# A nanobody interface on a PqqD family protein

The target is a PqqD family protein from Roseobacteraceae, possibly a single domain of a longer chain. Its site is a surface of β-strands and adjoining loops, bound in the model by a 124-residue nanobody.

Target sequence: MARLLRQNEWLDVRQLEGQIFLIDEEGGRIHHLNETASALWRLLDTPATRKEVVAEFRFLFPEEDPVRLKSAIKGLLRDLVETGILKKSERQPPD

Starting nanobody: QVQLQESGGGLVQAGGSLRLSCATSTHTFSRLIIAWFRQAPGKEREFVAVLGPSGGSADYANSVKNRFTISRDNAKNTVYLQMNSLKPEDTAVYYCAAALFRGGGNNVTLPMNWGQGTQVTVSS

Predicted complex (target, then binder):
């Protein structure tokens, strides 16, 4: 059973000229997301598993090496969870 | 490190206006993301407004939308918060905060540098 990844709802999400900024008032930080992380953030408006995220990015970027893409997306997801930008939810079986 | 100094606070009657200033001490002013926060006694600090780098776009908390306007004067390295139609619930210490925007395609987590705050008191 795979955990769902979701946006951290406590962050204040602002979009300034198409770029996503996440204001962490409690932590005294601003996160700036590049285009890839911004796309990943928007995809997680609906919680998804890592496998589902990778699959969507492979569909969106079919010209990219799939091994490198998977590795890059896994690394990005790990970093976003570690910084508190994304959260892992408790396991929820698919319907 | 960016140094920030707020000014322009004071006592004002409900319905009145104030303009807060946030002066900065940096030659990279145009790259700053500058935000205003406020903290009322006994409450957590809350977001008020943010202005993106280069003064492109702004965003606001719903509670102040259409009453407050954030702007910048690049010649003076200063950001303003124009506060109109003030209400007693706007009473708070107002802080400006800034983070240095670093382009180049990387995701970054940027510490905010905070000013010392300026008191705004709105009497009924």
């Amino acid at each position: 059973m795979a955990r769902l990844l979701r946006q951290n709802e406590w962050l204040d999400v602002r979009q300034l000229e198409g770029q996503i900024f996440l204001i962490d008032e409690e932590g005294g930080r601003i996160h700036h997301l590049n285009e890839t992380a911004s796309a990943l953030w928007r995809l997680l408006d609906t919680p998804a598993t890592r496998k589902e995220v990778v699959a969507e990015f492979r569909f969106l970027f079919p010209e990219e090496d799939p091994v490198r893409l998977k590795s890059a997306i896994k690394g990005l997801l790990r970093d976003l969870v570690e910084t508190g930008i994304l959260k892992k939810s408790e396991r929820q079986p698919p319907d | 490190q960016v140094q920030l100094q707020e000014s322009g606070g004071g006592l004002v009657q409900a319905g009145g206006s104030l303009r807060l200033s946030c002066a900065t001490s940096t030659h990279t002013f145009s790259r700053l993301i500058i935000a205003w926060f406020r903290q009322a006694p006994g409450k957590e600090r809350e977001f008020v407004a943010v202005l993106g780098p280069s003064g492109g776009s702004a965003d606001y908390a719903n509670s102040v939308k259409n009453r407050f306007t954030i702007s910048r004067d690049n010649a003076k390295n200063t950001v303003y918060l124009q506060m109109n139609s003030l209400k007693p619930e706007d009473t708070a210490v107002y802080y400006c905060a800034a983070a240095l925007f670093r382009g180049g395609g990387n995701n970054v987590t940027l510490p905010m540098n905070w000013g010392q705050g300026t008191q705004v008191t709105v009497s009924s």

Residues are numbered sequentially along each chain, without an antibody numbering scheme. No binder here has been made or tested, and all structures and binding effects are predictions.

At the outset, the binder's CDR3 runs along target residues Gly28 to Asn34, while CDR2 meets Arg14 and Glu17, and CDR1 touches Phe21. Each round applies one or more swaps to the working design, the best found so far, and is judged against it.

## CDR3 along the target strand

Carrying glutamine in place of Gly56, aspartate in place of Asn107 and isoleucine in place of Val108, the binder is predicted to hold the target about as well as before. Position 56 still only grazes target Glu17. Asp107 gives up the hydrogen bond and packing that asparagine makes at target Asn34, and Ile108 keeps the backbone bond to target His32 but not the packing. A new hydrogen bond from binder Ser54 to Glu17 may offset these losses. The starting sequence remains the working design.

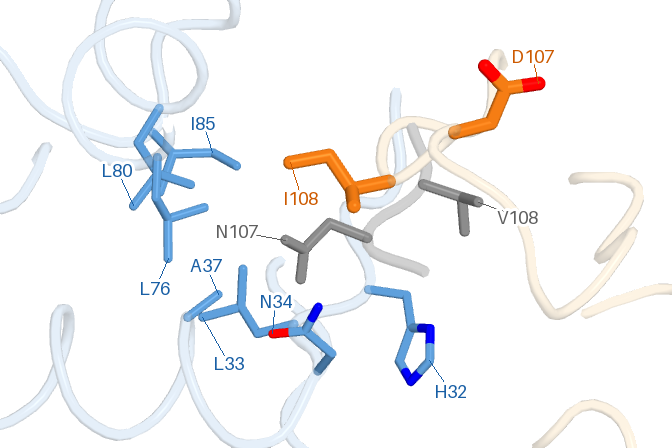
Isoleucine in place of Val108 and aspartate in place of Asn107 near target His32, Leu33 and Asn34, with old side chains gray, new ones orange and target residues blue. Only one of the repeated predictions is pictured each time, with dashes for its possible hydrogen bonds; the text follows the consensus of the predictions, so the two can differ.

In the second round, leucine in place of Thr109, leucine in place of Pro111 and histidine in place of Met112 are predicted to weaken binding. The variant cannot be placed reliably, so only the old contacts offer clues. Thr109 hydrogen-bonds to target His31, which a leucine side chain cannot do, and Met112 lies against target Gly28, Arg29 and Ile30. Pro111 hardly reaches the target. The blame cannot be divided, and none of the swaps is kept.

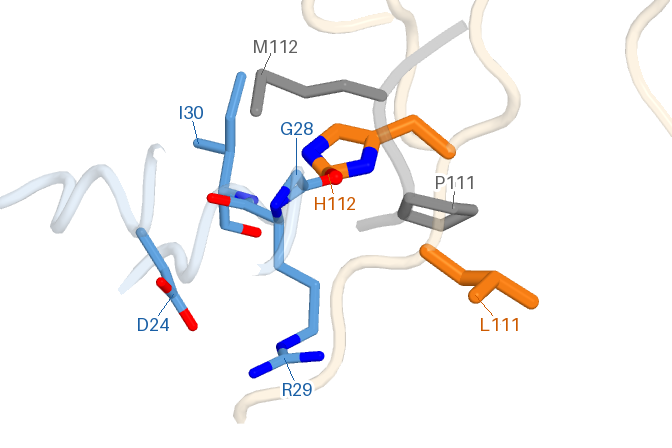
Histidine in place of Met112 and leucine in place of Pro111, beside target Gly28, Arg29 and Ile30.

## CDR2 and the CDR3 loop near Asn34

With leucine in place of Ser57 in CDR2, predicted affinity decreases. Serine rests against target Glu17 and hydrogen-bonds to its backbone. The variant's position is uncertain, but leucine probably suffers from adding bulk while lacking the hydroxyl. Ser57 stays.

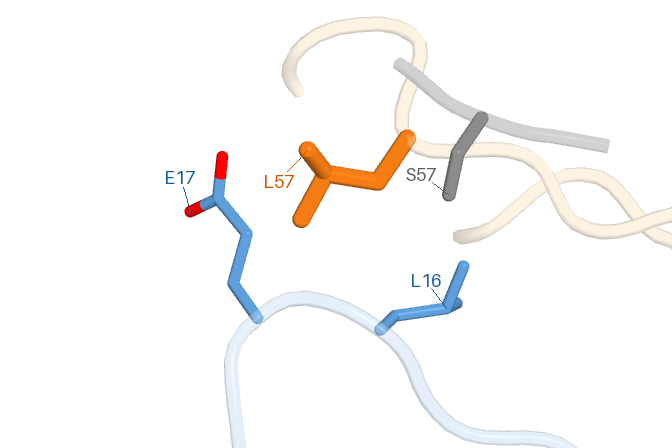
Leucine in place of Ser57, beside target Leu16 and Glu17.

Given tyrosine in place of Gly105, leucine in place of Asn106 and arginine in place of Met112, the binder falls far short of the working design in the prediction. No dependable arrangement emerges. Gly105 makes a backbone hydrogen bond to target Asn34, perhaps using a conformation that is harder for tyrosine, whereas Asn106 is only marginally in contact. Arg112 would bring a positive charge close to target Arg29. These explanations remain conjectures, and the set is dropped.

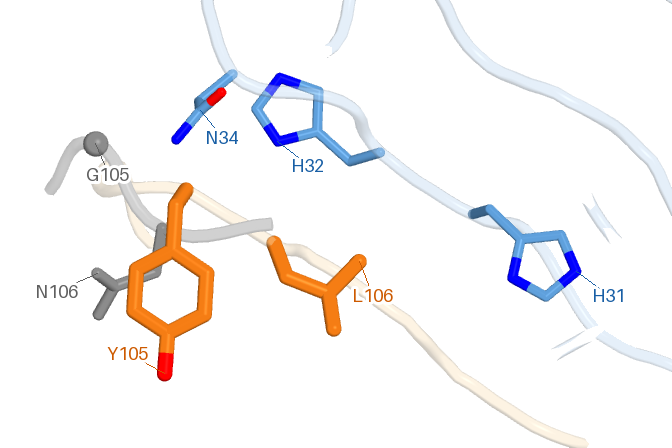
Tyrosine in place of Gly105 and leucine in place of Asn106, overlaid on the earlier pose near target His31, His32 and Asn34.

With phenylalanine in place of Ala58, tryptophan in place of Asp59 and threonine in place of Val108, the binder's hold is expected to loosen. Ala58 only brushes target Leu16, and Val108 lies against target His32. Asp59 forms a salt bridge with target Arg14, which uncharged tryptophan cannot reproduce. That is a plausible cost, although the swaps come together and the modelled complex is too uncertain to confirm it. The working design is unchanged.

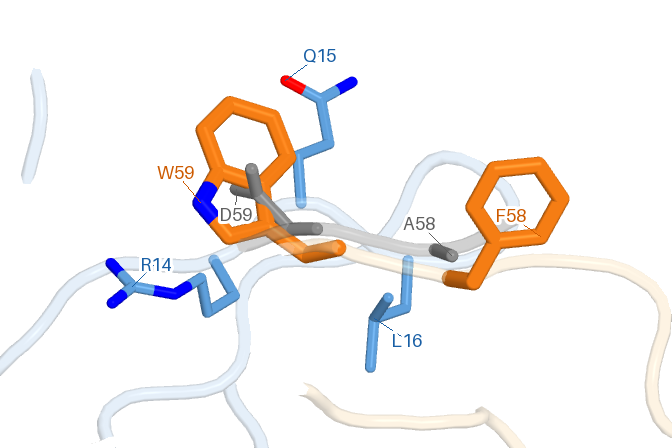
Tryptophan in place of Asp59 and phenylalanine in place of Ala58, near target Arg14, Gln15 and Leu16.

Introducing asparagine in place of Ser57, tyrosine in place of Asp59 and isoleucine in place of Thr109 should, by computation, make binding much weaker. The new contacts cannot be read with confidence, but each swap replaces a polar link to the target: to the Glu17 backbone, to Arg14 and to His31, respectively. Isoleucine preserves threonine's branching without its hydroxyl. All three original residues are retained.

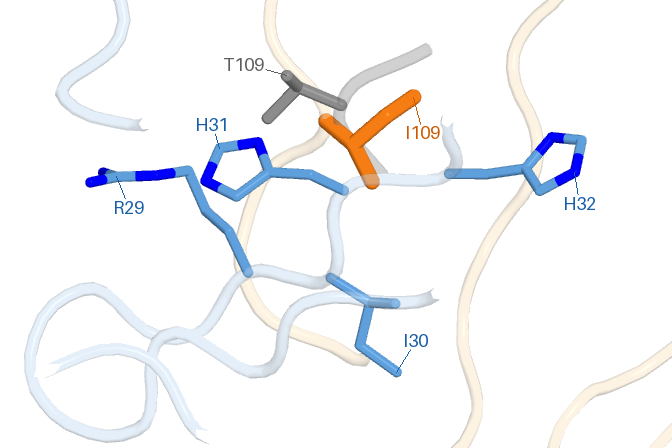
Isoleucine in place of Thr109, overlaid on the earlier pose beside target Arg29, Ile30, His31 and His32.

Carrying only leucine in place of Asn106, the binder forms a predicted interaction that roughly matches that of the working design. Either side chain merely skims target His32 and Asn34, leaving little to gain or lose. This suggests that the fourth round's decline owes more to Tyr105, Arg112 or the combination than to Leu106 itself. Asparagine stays.

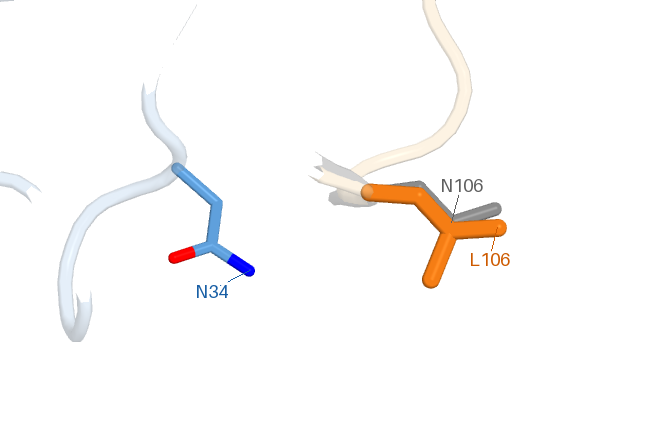
Leucine in place of Asn106, near target Asn34.

In the eighth round, asparagine in place of Ser57, glutamate in place of Asp59 and isoleucine in place of Ala99 are predicted to weaken binding sharply. The model again finds no trustworthy placement. Glutamate keeps the charge that pairs with target Arg14 but extends its reach, asparagine is larger than the serine beside target Glu17, and isoleucine enlarges a CDR3 residue that just reaches target Ile30. Preserving the charge at position 59 is not enough in this combination, which is discarded.

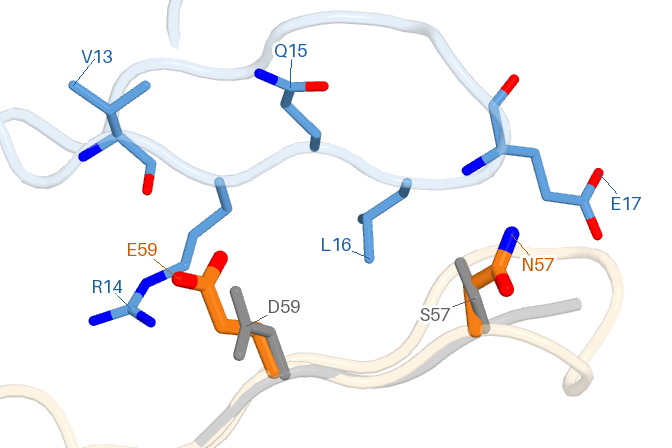
Glutamate in place of Asp59 and asparagine in place of Ser57, overlaid on the earlier pose along target Val13 to Glu17.

Following the single swap of leucine in place of Ala58, computed affinity decreases. Both residues make only glancing contact with target Leu16, so the larger side chain gains no packing. The contacts do not explain the decline, and the starting sequence is still the working design.

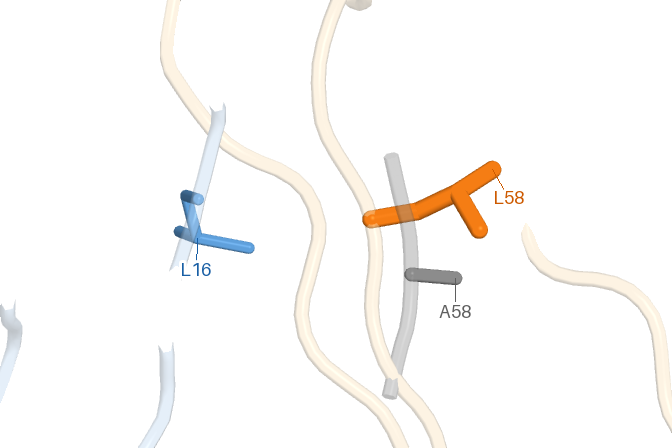
Leucine in place of Ala58, beside target Leu16.

## CDR3 positions 107 to 112

Assessed with phenylalanine in place of Met112, the binder is predicted to outperform the working design. The backbone hydrogen bond to target Gly28 persists, as does the packing against Gly28, Arg29 and Ile30. Since the partners are the same, the gain may come from a better fit of the nonpolar side chain to this surface. Phe112 enters the working design.

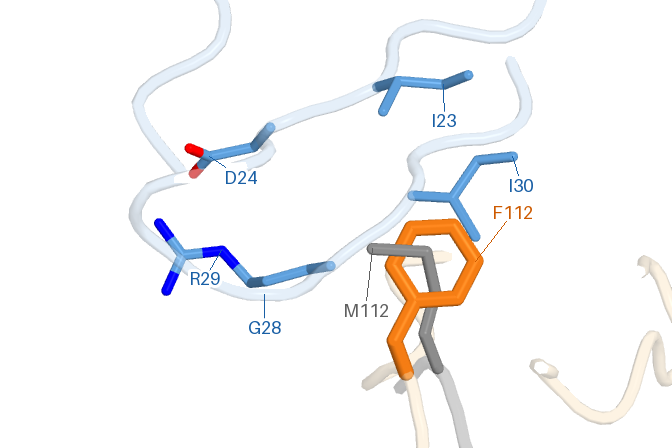
Phenylalanine in place of Met112, among target Ile23, Gly28, Arg29 and Ile30.

Provided asparagine is present in place of Val108, the binder's modelled hold tightens. The backbone pairing with target His32 survives, valine's packing against it disappears, and binder Asn106 gains a hydrogen bond from its backbone to His32. A polar residue may let this stretch settle more favorably around the histidine. Asn108 is carried forward.

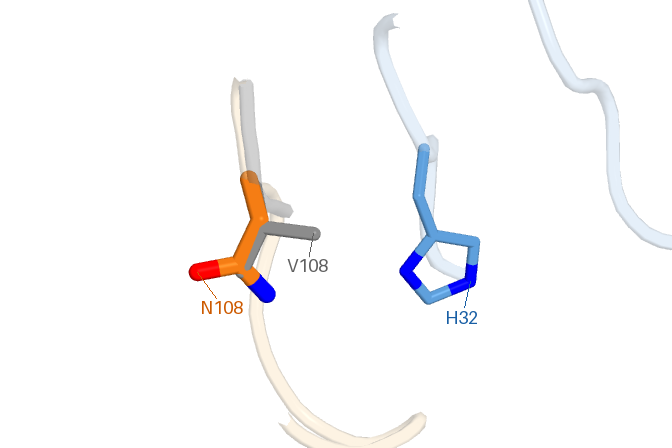
Asparagine in place of Val108, beside target His32.

Adding methionine in place of Asn107, phenylalanine in place of Leu110 and lysine in place of Pro111 is expected to make binding tighter. Met107 trades asparagine's contacts at target Asn34 for packing against target Leu33, Leu80, Thr83 and Ile85, a largely nonpolar patch well suited to a long, flexible side chain. Phe110 keeps leucine's backbone bond and packing with target Ile30, and Lys111 remains as peripheral as proline.

Nearby, binder Asn106 leaves His32 and engages Asn34 through both backbone and side chain, while binder Val50 loses a contact with target Leu16. The new patch is an appealing explanation, but no variant isolates Met107. All three swaps join the working design.

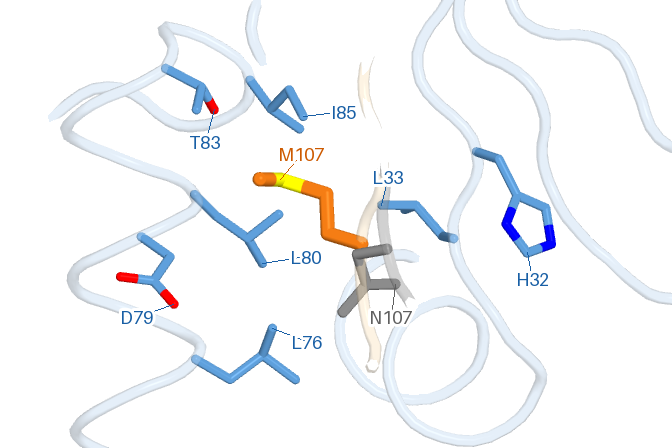
Methionine in place of Asn107, among target Leu33, Leu76, Leu80, Thr83 and Ile85.

Carrying leucine in place of Asn108, the binder forms a far weaker predicted interaction. In the working design, the Asn108 side chain now hydrogen-bonds to target His32. Leucine keeps only the backbone pairing, and renewed contact between binder Val50 and target Leu16 does not compensate. Together with asparagine's advantage over valine, this suggests a preference for the amide here, so Asn108 stays.

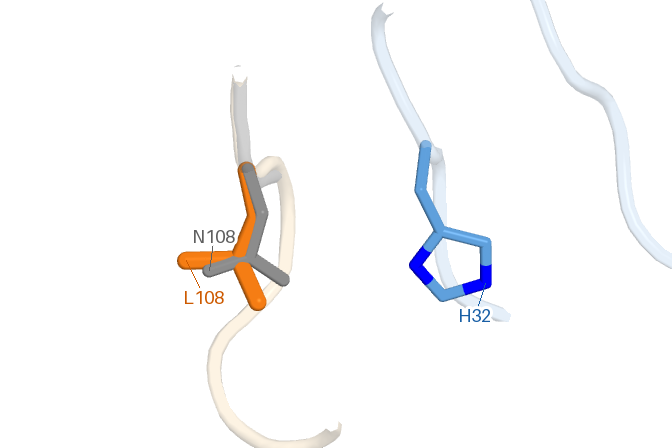
Leucine in place of Asn108, beside target His32.

In the fourteenth round, leucine in place of Phe112 is predicted to leave binding about the same. Leucine preserves the backbone bond to target Gly28 and the packing on Gly28, Arg29 and Ile30. Elsewhere, binder Val50 meets target Leu16 and binder Trp114 meets target Glu25. An aromatic ring thus seems unnecessary, and the earlier gain over methionine may reflect a less flexible hydrophobic side chain. Phe112 is retained.

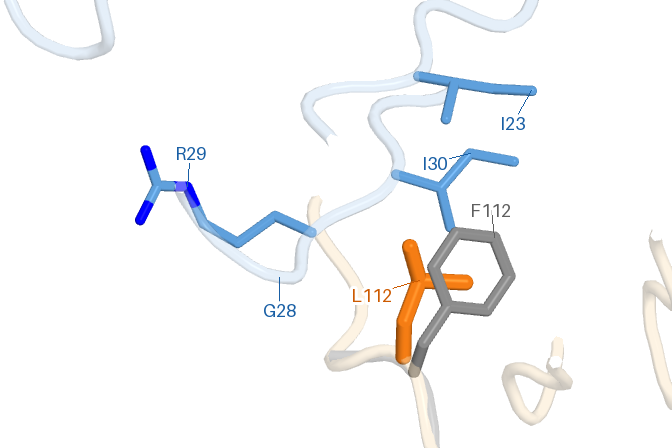
Leucine in place of Phe112, among target Ile23, Gly28, Arg29 and Ile30.

## The contacts around target Phe21

With phenylalanine in place of Ile33, tyrosine in place of Ser57 and aspartate in place of Phe101, predicted affinity drops steeply. In the working design, Ile33 of CDR1 sits against target Phe21 and Ile30, Phe101 of CDR3 against Phe21 and His32, and Ser57 against Leu16 while bonding to the Glu17 backbone. The variant has no credible placement. Its larger rings may crowd the interface, and aspartate would put a charge on an aromatic surface, but these effects cannot be separated. The swaps are dropped.

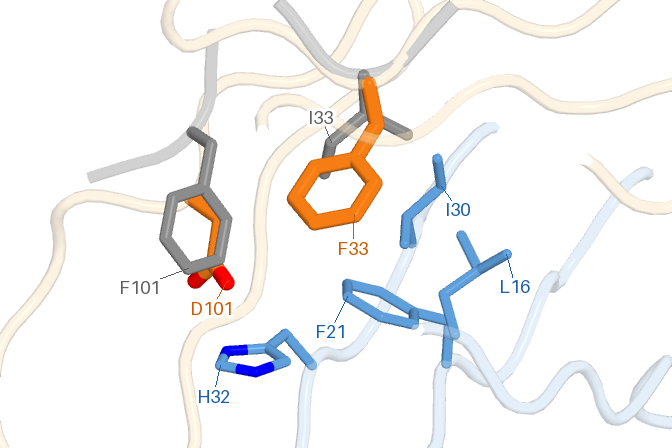
Phenylalanine in place of Ile33 and aspartate in place of Phe101, near target Phe21, Ile30 and His32.

Assessed with glutamine in place of Ile33, the binder is computed to perform far below the working design. Glutamine abandons target Phe21 and Ile30 and only skirts His32. The disturbance also spreads: binder Phe101 loses Phe21, Met107 loses target Leu80, and Asn108 loses its side-chain bond to His32. Ile33 therefore appears to support a hydrophobic core that helps position CDR3, and it is kept.

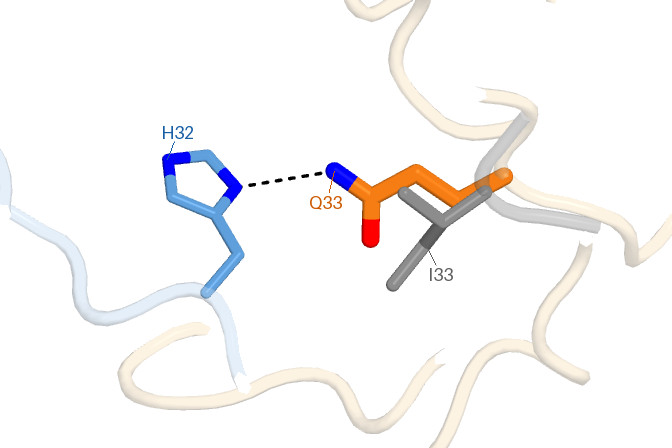
Glutamine in place of Ile33 near target His32, with the earlier binder overlaid on the new pose.

## The interface as a whole

The best design is that of the twelfth round, which differs from the start by Met107, Asn108, Phe110, Lys111 and Phe112. It is predicted to bind far better than the starting nanobody, although confidence in its modelled interface is only moderate.

Final design: QVQLQESGGGLVQAGGSLRLSCATSTHTFSRLIIAWFRQAPGKEREFVAVLGPSGGSADYANSVKNRFTISRDNAKNTVYLQMNSLKPEDTAVYYCAAALFRGGGNMNTFKFNWGQGTQVTVSS

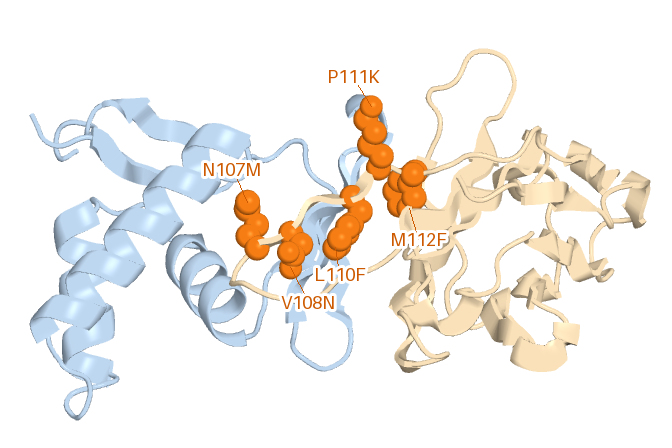
The final complex, with the target pale blue, the binder pale orange and the side chains that differ from the start shown as orange spheres.

The predictions favor a CDR3 whose backbone pairs with target Gly28, Ile30, His32 and Asn34, with side chains matched to each part of that stretch. Binder position 108 prefers asparagine beside His32, and position 112 takes phenylalanine or leucine. Thr109 supplies a hydroxyl to His31, while Met107 reaches the patch around target Leu33 and Leu80, although neither is tested alone and the benefit of Met107 is inseparable from Phe110 and Lys111.

Around target Phe21, the models favor keeping hydrophobic Ile33 and Phe101, with the direct evidence resting on Ile33. In CDR2 they favor small residues at 57 and 58 and, on the evidence of combined swaps only, Asp59 opposite target Arg14. Framework Phe37 and Phe47, never varied, cover target Ile23. The clearest choices to avoid are glutamine at 33 and leucine at 57, 58 or 108, each predicted to weaken binding on its own.